# Replacements in a nanobody against human COQ4

An arginine on a helix of the target stood out at this site, ringed by acidic side chains from the nanobody. The target was human COQ4, a mitochondrial protein involved in ubiquinone biosynthesis. All structures were modelled, and every statement about binding came from a prediction, not a measurement.

Target sequence: SDGAGPLYSHHLPTSPLQKGLLAAGSAAMALYNPYRHDMVAVLGETTGHRTLKVLRDQMRRDPEGAQILQERPRISTSTLDLGKLQSLPEGSLGREYLRFLDVNRVSPDTRAPTRFVDDEELAYVIQRYREVHDMLHTLLGMPTNILGEIVVKWFEAVQTGLPMCILGAFFGPIRLGAQSLQVLVSELIPWAVQNGRRAPCVLNLYYERRWEQSLRALREELGITAPPMHVQGLA

Starting nanobody: EVQLVESGGGLVQAGGSLRLSCAASGFTFSSYDMDWYRQAPGKQRVVVASIYSGGSTKYSNSVKGRFTISRDNAKNTVYLQMNSLKPEDTAVYYCAAGRDTYYSPWSEDYWGQGTQVTVSS

This is the structural model for those sequences.
Amino acid sequence: SDGAGPLYSHHLPTSPLQKGLLAAGSAAMALYNPYRHDMVAVLGETTGHRTLKVLRDQMRRDPEGAQILQERPRISTSTLDLGKLQSLPEGSLGREYLRFLDVNRVSPDTRAPTRFVDDEELAYVIQRYREVHDMLHTLLGMPTNILGEIVVKWFEAVQTGLPMCILGAFFGPIRLGAQSLQVLVSELIPWAVQNGRRAPCVLNLYYERRWEQSLRALREELGITAPPMHVQGLA
Amino acid sequence: EVQLVESGGGLVQAGGSLRLSCAASGFTFSSYDMDWYRQAPGKQRVVVASIYSGGSTKYSNSVKGRFTISRDNAKNTVYLQMNSLKPEDTAVYYCAAGRDTYYSPWSEDYWGQGTQVTVSS
């Protein structure tokens, strides 16, 4: 078959003006309700093109990242063997990922396919980033409450440079109480930024081949240090 | 009942070698990350070597290249081979077992009683 077919199956071509309107509208909706994951997805797809190119290019230069780009693994409800992950020992990446999902009452990303990215490979990169986001919660020891999400966004902003991560990092704190904001600024942001600068690009990790790896070993491999406090009880 | 029992400590001349063993029981050994700590007189207990459940290892800078940690999952035993010993290696050595959960701090679940290593000049 012809390898130069359509960009990808769910692609919706949009003009720059349409992208601007989608970006503005989705940013507004995500600010009103941060749990509108569909609006966060639209924001990322319409604002991230140049940054996604940078991320893709660095993935190509990394042997593991290049393998991910070639093989296109997915971390989703349809691709995970949850029974296999449950059978893994406590303390393994896979088992602790399930614990993260259970404690926070969330499921693997099952969002609609990427629509507004005008390049097939970059569409995979943003999809992979979305799926890896839950891995980052697991690695960083962060819950899905407002404070935990902001901390992860600071780490992601440093790691990826994605506009949606930068905006989430800067504007997410407006919903915090004074005590949480003080802890965020004085303790958690410095920790997240330091870890984000030190760790290798987390998109270059093939998590699907690491389910059996000790979580402690992986955190050490990435240079991820313990958070300065438990965030679970601070929201 | 969980037990971690260290053995192999003793008195040794500087430049010499010792092999510490830690026999584990009462838990699923193969799923735990194992650590050796040491505590010199008047000092805080510090980690010197780690071996993760998958077999990878990590060492403190003070022992890197001289100490080797290993594990035998069939015997539920972790070892610390200590070569080129120095008087500053004198300490009580402790075996510890732990594993990270997604939300818990990096901490140890179980500790041994310790074994004395004394390195004379």
């Amino acid at each position: 078959s012809d390898g130069a077919g359509p960009l990808y199956s769910h692609h919706l071509p949009t003009s720059p003006l349409q992208k601007g309107l989608l970006a503005a509208g989705s940013a507004a909706m995500a600010l009103y309700n941060p749990y509108r994951h569909d609006m966060v997805a639209v924001l990322g797809e319409t604002t991230g093109h140049r940054t996604l190119k940078v991320l893709r290019d660095q993935m190509r230069r990394d042997p593991e990242g290049a393998q991910i780009l070639q093989e296109r693994p997915r971390i989703s409800t349809s691709t995970l063997d949850l029974g296999k992950l449950q059978s893994l020992p406590e303390g393994s990446l896979g088992r602790e990922y399930l614990r993260f999902l259970d404690v926070n009452r969330v499921s693997p990303d099952t969002r609609a396919p990427t629509r507004f990215v005008d390049d097939e490979e970059l569409a995979y990169v943003i999809q992979r980033y979305r799926e890896v986001h839950d891995m980052l919660h697991t690695l960083l020891g962060m819950p899905t409450n407002i404070l935990g999400e902001i901390v992860v966004k600071w780490f992601e902003a440093v790691q990826t440079g994605l506009p949606m991560c930068i905006l989430g990092a800067f504007f997410g704190p407006i919903r915090l109480g004074a005590q949480s904001l003080q802890v965020l600024v004085s303790e958690l942001i410095p920790w997240a930024v330091q870890n984000g600068r030190r760790a290798p690009c987390v998109l270059n990790l093939y998590y699907e081949r690491r389910w059996e790896q000790s979580l402690r070993a992986l955190r050490e491999e990435l240079g991820i240090t313990a958070p300065p406090m438990h965030v679970q009880g601070l929201a | 009942e969980v037990q971690l029992v260290e053995s192999g400590g003793g008195l040794v001349q500087a430049g010499g070698s010792l092999r510490l063993s830690c026999a584990a029981s009462g838990f699923t050994f193969s799923s735990y990350d194992m650590d050796w700590y040491r505590q010199a007189p008047g000092k805080q207990r510090v980690v010197v070597a780690s071996i993760y459940s998958g077999g990878s290892t990590k060492y403190s800078n003070s022992v890197k290249g001289r100490f080797t940690i290993s594990r035998d999952n069939a015997k539920n035993t972790v070892y610390l081979q200590m070569n080129s010993l120095k008087p500053e290696d004198t300490a009580v050595y402790y075996c510890a077992a732990g594993r990270d959960t997604y939300y818990s701090p990096w901490s140890e679940d179980y500790w041994g009683q310790g074994t004395q290593v004394t390195v004379s000049s």

Numbering ran sequentially along each chain, without an antibody scheme. The arginine was target Arg216, which initially formed salt bridges with binder Asp35, Asp100 and Glu108. In the binder's CDR3, Tyr102 lay against target Phe100, Val103 and Met142, while Trp106 covered target Arg219 and Thr225 to Pro227. Each variant was compared with the template, meaning the best design up to that point.

## Glycine 98 to alanine, serine 104 to glutamate, proline 105 to glycine

This variant's predicted grip on the target was far looser than before. The original CDR3 residues had only grazed the target: Gly98 at Arg216, Ser104 at Arg219 and His230, and Pro105 at His230. The variant could not be placed reliably, so contacts did not reveal which replacement was responsible.

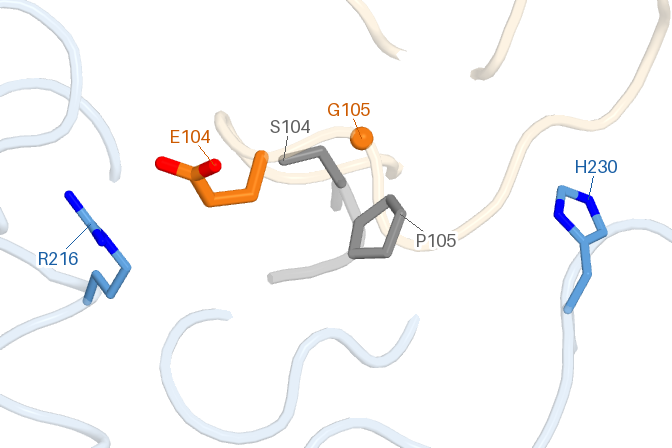
Serine 104 to glutamate and proline 105 to glycine, with old side chains gray, new ones orange, and target Arg216 and His230 blue. The close-ups each come from a single predicted structure, whose polar contacts are dashed; the discussion ignores those that don't recur across predictions.

## Tryptophan 106 to tyrosine, serine 107 to glutamate

Predicted binding with these CDR3 replacements improved. Tyr106 gave up tryptophan's contact with target Pro227 but reached Arg216, Glu220 and Ile224, hydrogen bonding to the backbones of the latter two. Glu107 kept serine's backbone hydrogen bond to target Arg216, and binder Pro105 settled against target Arg219, Ala226 and Pro227.

The tyrosine hydroxyl may have suited the exposed backbone, although neither replacement was tested alone. This variant became the template.

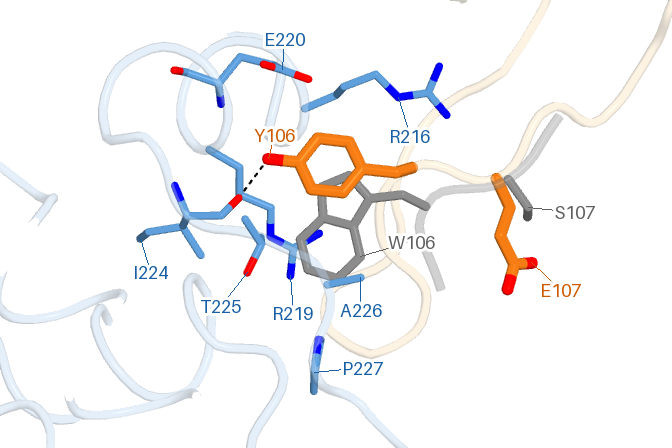
Tryptophan 106 to tyrosine and serine 107 to glutamate, near target Arg216, Arg219, Glu220 and Ile224 to Pro227.

## Tyrosine 52 to phenylalanine, tyrosine 103 to glutamine, tyrosine 106 to glutamate

This variant showed greatly reduced binding in the prediction. In the template, CDR2's Tyr52 had rested on target Arg216, Ala217 and Glu220, and Tyr103 on target Arg99. No dependable arrangement emerged for the variant. Trading the ring at 106 for a negative charge near target Glu220 was a plausible cost, but could not be separated from the other replacements.

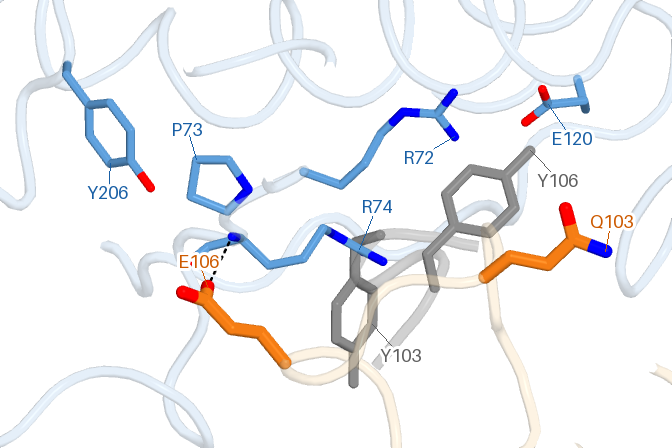
Tyrosine 106 to glutamate and tyrosine 103 to glutamine, with the old binder overlaid on the new pose near target Arg72, Arg74 and Tyr206.

## Arginine 99 to lysine, aspartate 100 to lysine, tyrosine 106 to histidine

Much weaker binding was computed for these CDR3 replacements. Binder Arg99 had formed a salt bridge with target Glu90, and Asp100 with target Arg216 and Arg219. Lysine at 100 probably faced repulsion from those arginines, while histidine offered a smaller ring at 106. The variant's placement was too uncertain to confirm either explanation.

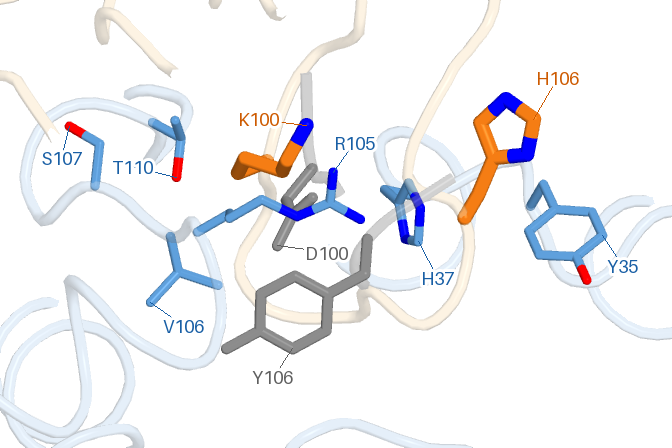
Tyrosine 106 to histidine and aspartate 100 to lysine, with the old binder overlaid on the new pose near target Tyr35, His37 and Arg105.

## Proline 105 to glycine, tyrosine 106 to tryptophan, glutamate 107 to asparagine

Carrying these replacements, the binder was predicted to bind much like the template. Gly105 lost proline's packing, while Trp106 returned to target Arg219 and Thr225 to Pro227 without tyrosine's hydrogen bonds. Asn107 retained the backbone bond to target Arg216.

Elsewhere, binder Tyr52 gained a hydrogen bond to target Glu220, and Thr101 regained contact with target Glu96. Gains and losses apparently balanced, and the template stayed.

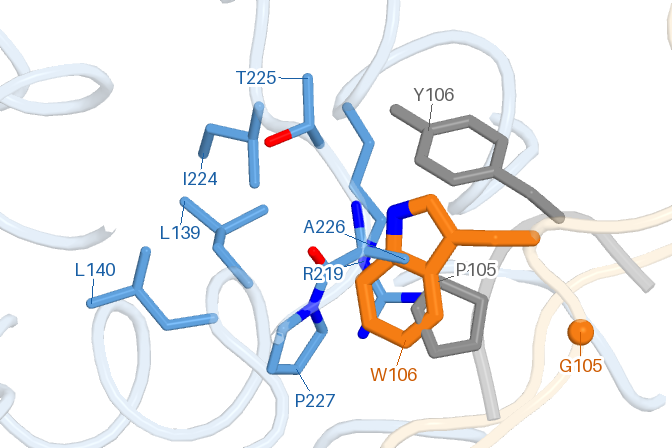
Tyrosine 106 to tryptophan and proline 105 to glycine, near target Leu139, Leu140, Arg219 and Ile224 to Pro227.

## Proline 105 to glycine, tyrosine 106 to tryptophan, glutamate 107 to glycine

This variant was expected to bind more strongly than the template. Its contacts resembled those of the preceding variant, including the bond from backbone 107 to target Arg216, but Trp106 also hydrogen bonded to the backbone of target Ile224.

The two variants differed only at 107, so glycine was favored over asparagine in this setting. A backbone contact needs no side chain, and glycine's flexibility may have let the tryptophan seat better. All three replacements were carried forward.

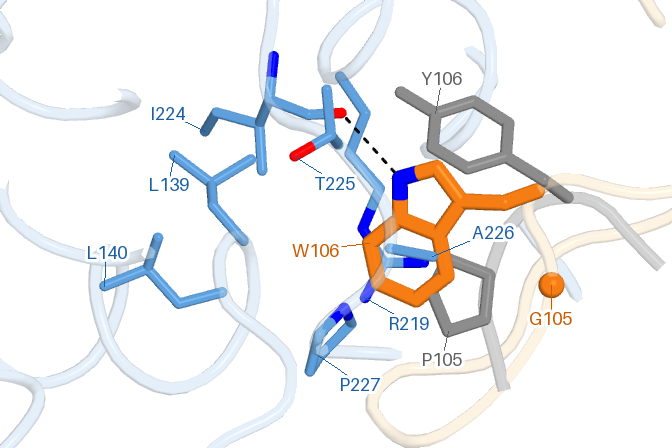
Tyrosine 106 to tryptophan and proline 105 to glycine, with target Leu139, Leu140, Arg219 and Ile224 to Pro227.

## Glycine 98 to tyrosine

The modelled grip of this variant was far looser than the template's. Tyrosine pressed against target Arg216, which glycine had scarcely reached. However, binder Asp35 lost its salt bridge to that arginine, Asp33 lost its packing there, and Tyr52 stopped packing against target Glu220. The large ring seemed to disturb the arginine's surroundings, outweighing new contacts elsewhere in CDR3.

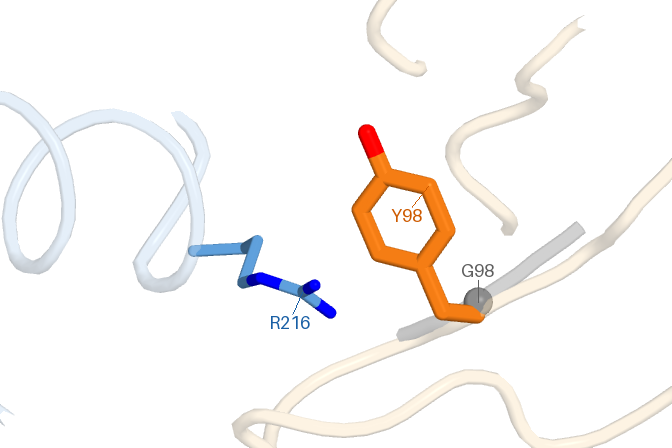
Glycine 98 to tyrosine beside target Arg216.

## Glycine 98 to tryptophan, arginine 99 to tyrosine

Computed binding with this pair worsened sharply. Trp98 lay against target Arg216, and binder Glu108 lost its salt bridge to that residue. Tyr99 still contacted target Glu90 and Gly91, but with a hydrogen bond to Glu90 in place of a salt bridge. Crowding at 98 was again plausible, though the lost charge at 99 may also have mattered.

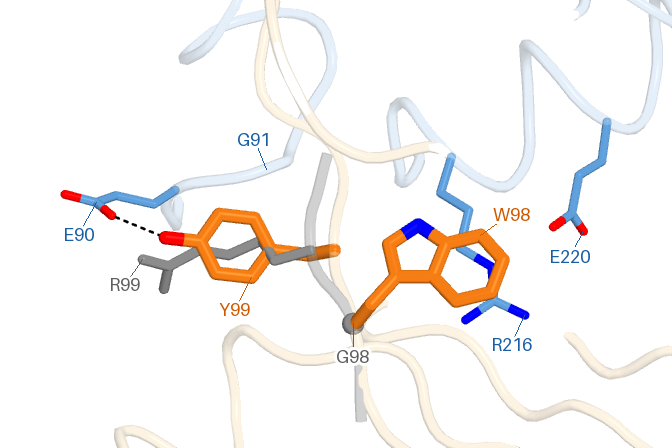
Arginine 99 to tyrosine and glycine 98 to tryptophan, near target Glu90, Gly91, Arg216 and Glu220.

## Serine 104 to threonine

This variant showed essentially unchanged predicted binding and was not kept. Both CDR3 residues made the same backbone hydrogen bond to target Arg219, so the extra methyl group appeared to be tolerated without contributing.

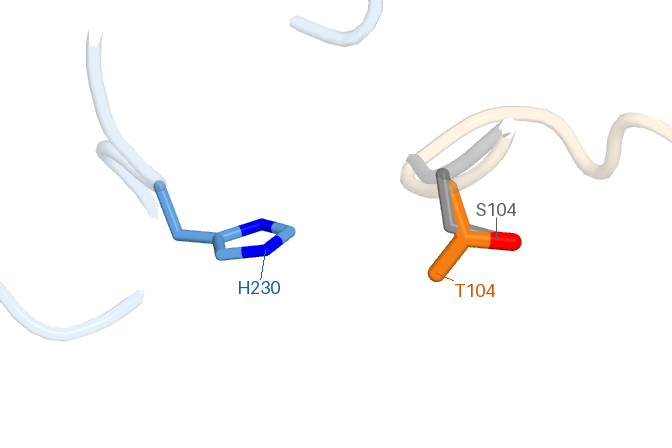
Serine 104 to threonine beside target His230.

## Glycine 105 to serine

Weaker binding was computed for this replacement. Glycine had made no lasting target contact, and serine only brushed target Arg216. On either side, binder Ser104 lost its hydrogen bond to target Arg219, and Trp106 lost its bond to target Ile224. Proline had served in an earlier template, so the preference for glycine probably reflected the shape of this version of the loop.

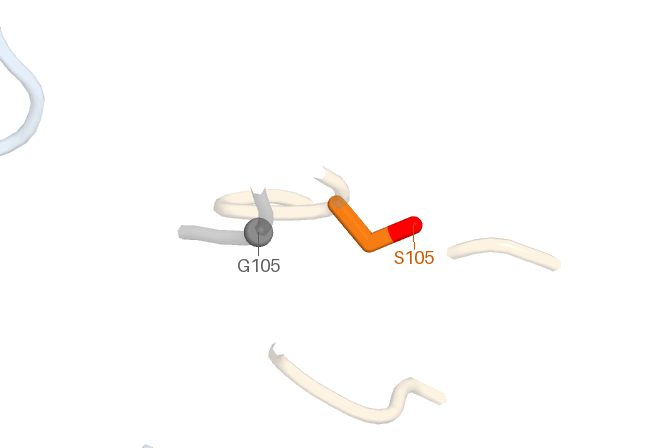
Glycine 105 to serine, with no target residue near enough to draw.

## Serine 53 to threonine, glycine 98 to alanine

With these replacements, the binder was predicted to bind slightly better than the template. Thr53 in CDR2, like serine, hardly reached target Ser214. Ala98 rested against target Arg216, and binder Asp33 gained a salt bridge to that arginine.

A methyl group may have fitted where aromatic rings had been disruptive, though threonine's share was unknown. Alanine had also appeared in the first variant, whose loss may therefore have come from its other replacements or its different loop. Both replacements entered the template.

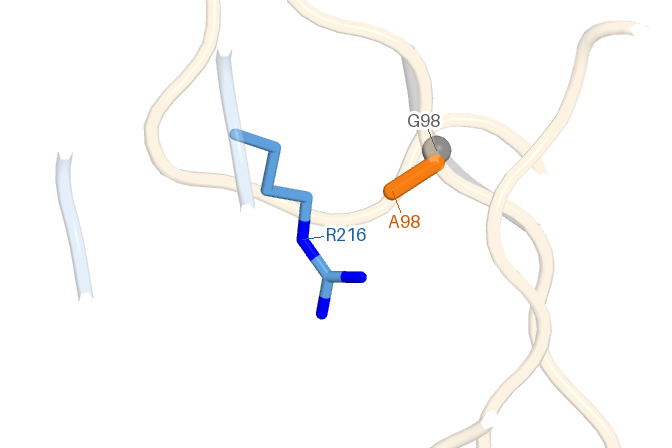
Glycine 98 to alanine beside target Arg216.

## Serine 30 to arginine

This variant was expected to bind about as strongly as the template, which was retained. Neither residue at this CDR1 position made sustained contact with the target, so the added charge apparently found no partner.

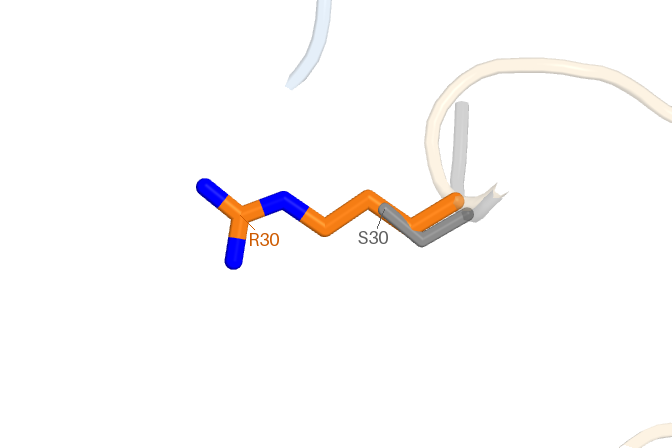
Serine 30 to arginine, with no target residue near enough to draw.

## Aspartate 33 to threonine, tyrosine 52 to isoleucine, tyrosine 103 to glutamine

This variant's predicted hold on the target was far looser than before. Asp33 in CDR1 had bonded to target Ser214 and Arg216, Tyr52 had covered target Ser214, Ala217 and Glu220, and Tyr103 had leaned on target Arg99. Removing a charge and two rings probably stripped away too much, but without a trustworthy model of the complex, no single replacement could be blamed.

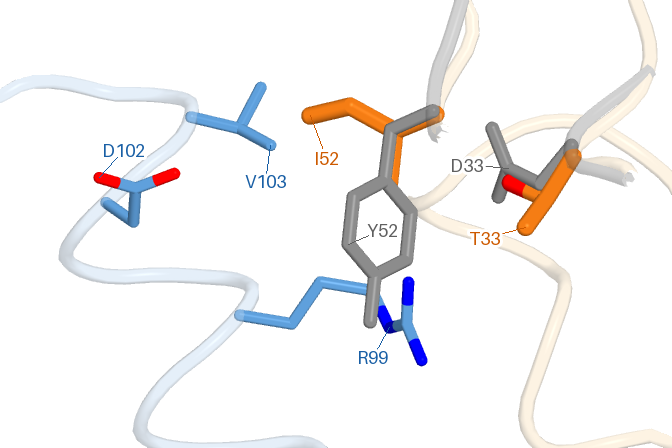
Tyrosine 52 to isoleucine and aspartate 33 to threonine, with the old binder overlaid on the new pose near target Arg99, Asp102 and Val103.

## Serine 31 to asparagine, threonine 53 to serine

Modelled binding with this pair worsened slightly. In CDR1, Asn31 settled against target Pro89, where serine had only skimmed Pro89 and Glu90. Position 53 remained in marginal contact with target Ser214. These contacts did not explain the small decline, and neither replacement was kept.

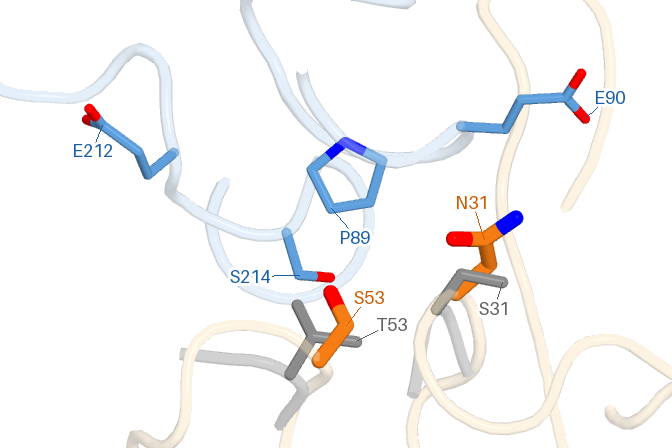
Serine 31 to asparagine and threonine 53 to serine, near target Pro89, Glu90, Glu212 and Ser214.

## The resulting design and what COQ4 favored

Best design overall: EVQLVESGGGLVQAGGSLRLSCAASGFTFSSYDMDWYRQAPGKQRVVVASIYTGGSTKYSNSVKGRFTISRDNAKNTVYLQMNSLKPEDTAVYYCAAARDTYYSGWGEDYWGQGTQVTVSS

It differed from the start by serine 53 to threonine, glycine 98 to alanine, proline 105 to glycine and serine 107 to glycine. Its predicted binding was far better than that of the starting nanobody, and its interface was modelled with confidence.

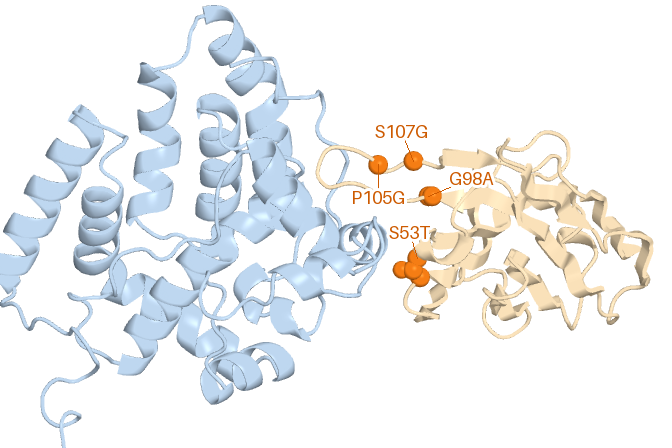
The final complex, with the target pale blue, the binder pale orange, and side chains that differ from the start as orange spheres.

The predictions favored acidic binder residues at 33, 35, 100 and 108 around target Arg216 and Arg219, with binder Lys58 and Arg99 pairing with target Glu220 and Glu90. Aromatic rings at binder 52, 102, 103 and 106 supplied much of the packing, with either tryptophan or tyrosine serving at 106. Positions 35, 58, 102 and 108 were never varied, so their roles rested on modelled contacts alone.

Around these anchors, the predictions favored small residues: alanine or glycine at 98, and glycines flanking Trp106. They argued against a bulky ring at 98, serine at 105, and combinations that removed interface rings or the acids facing the target's arginines.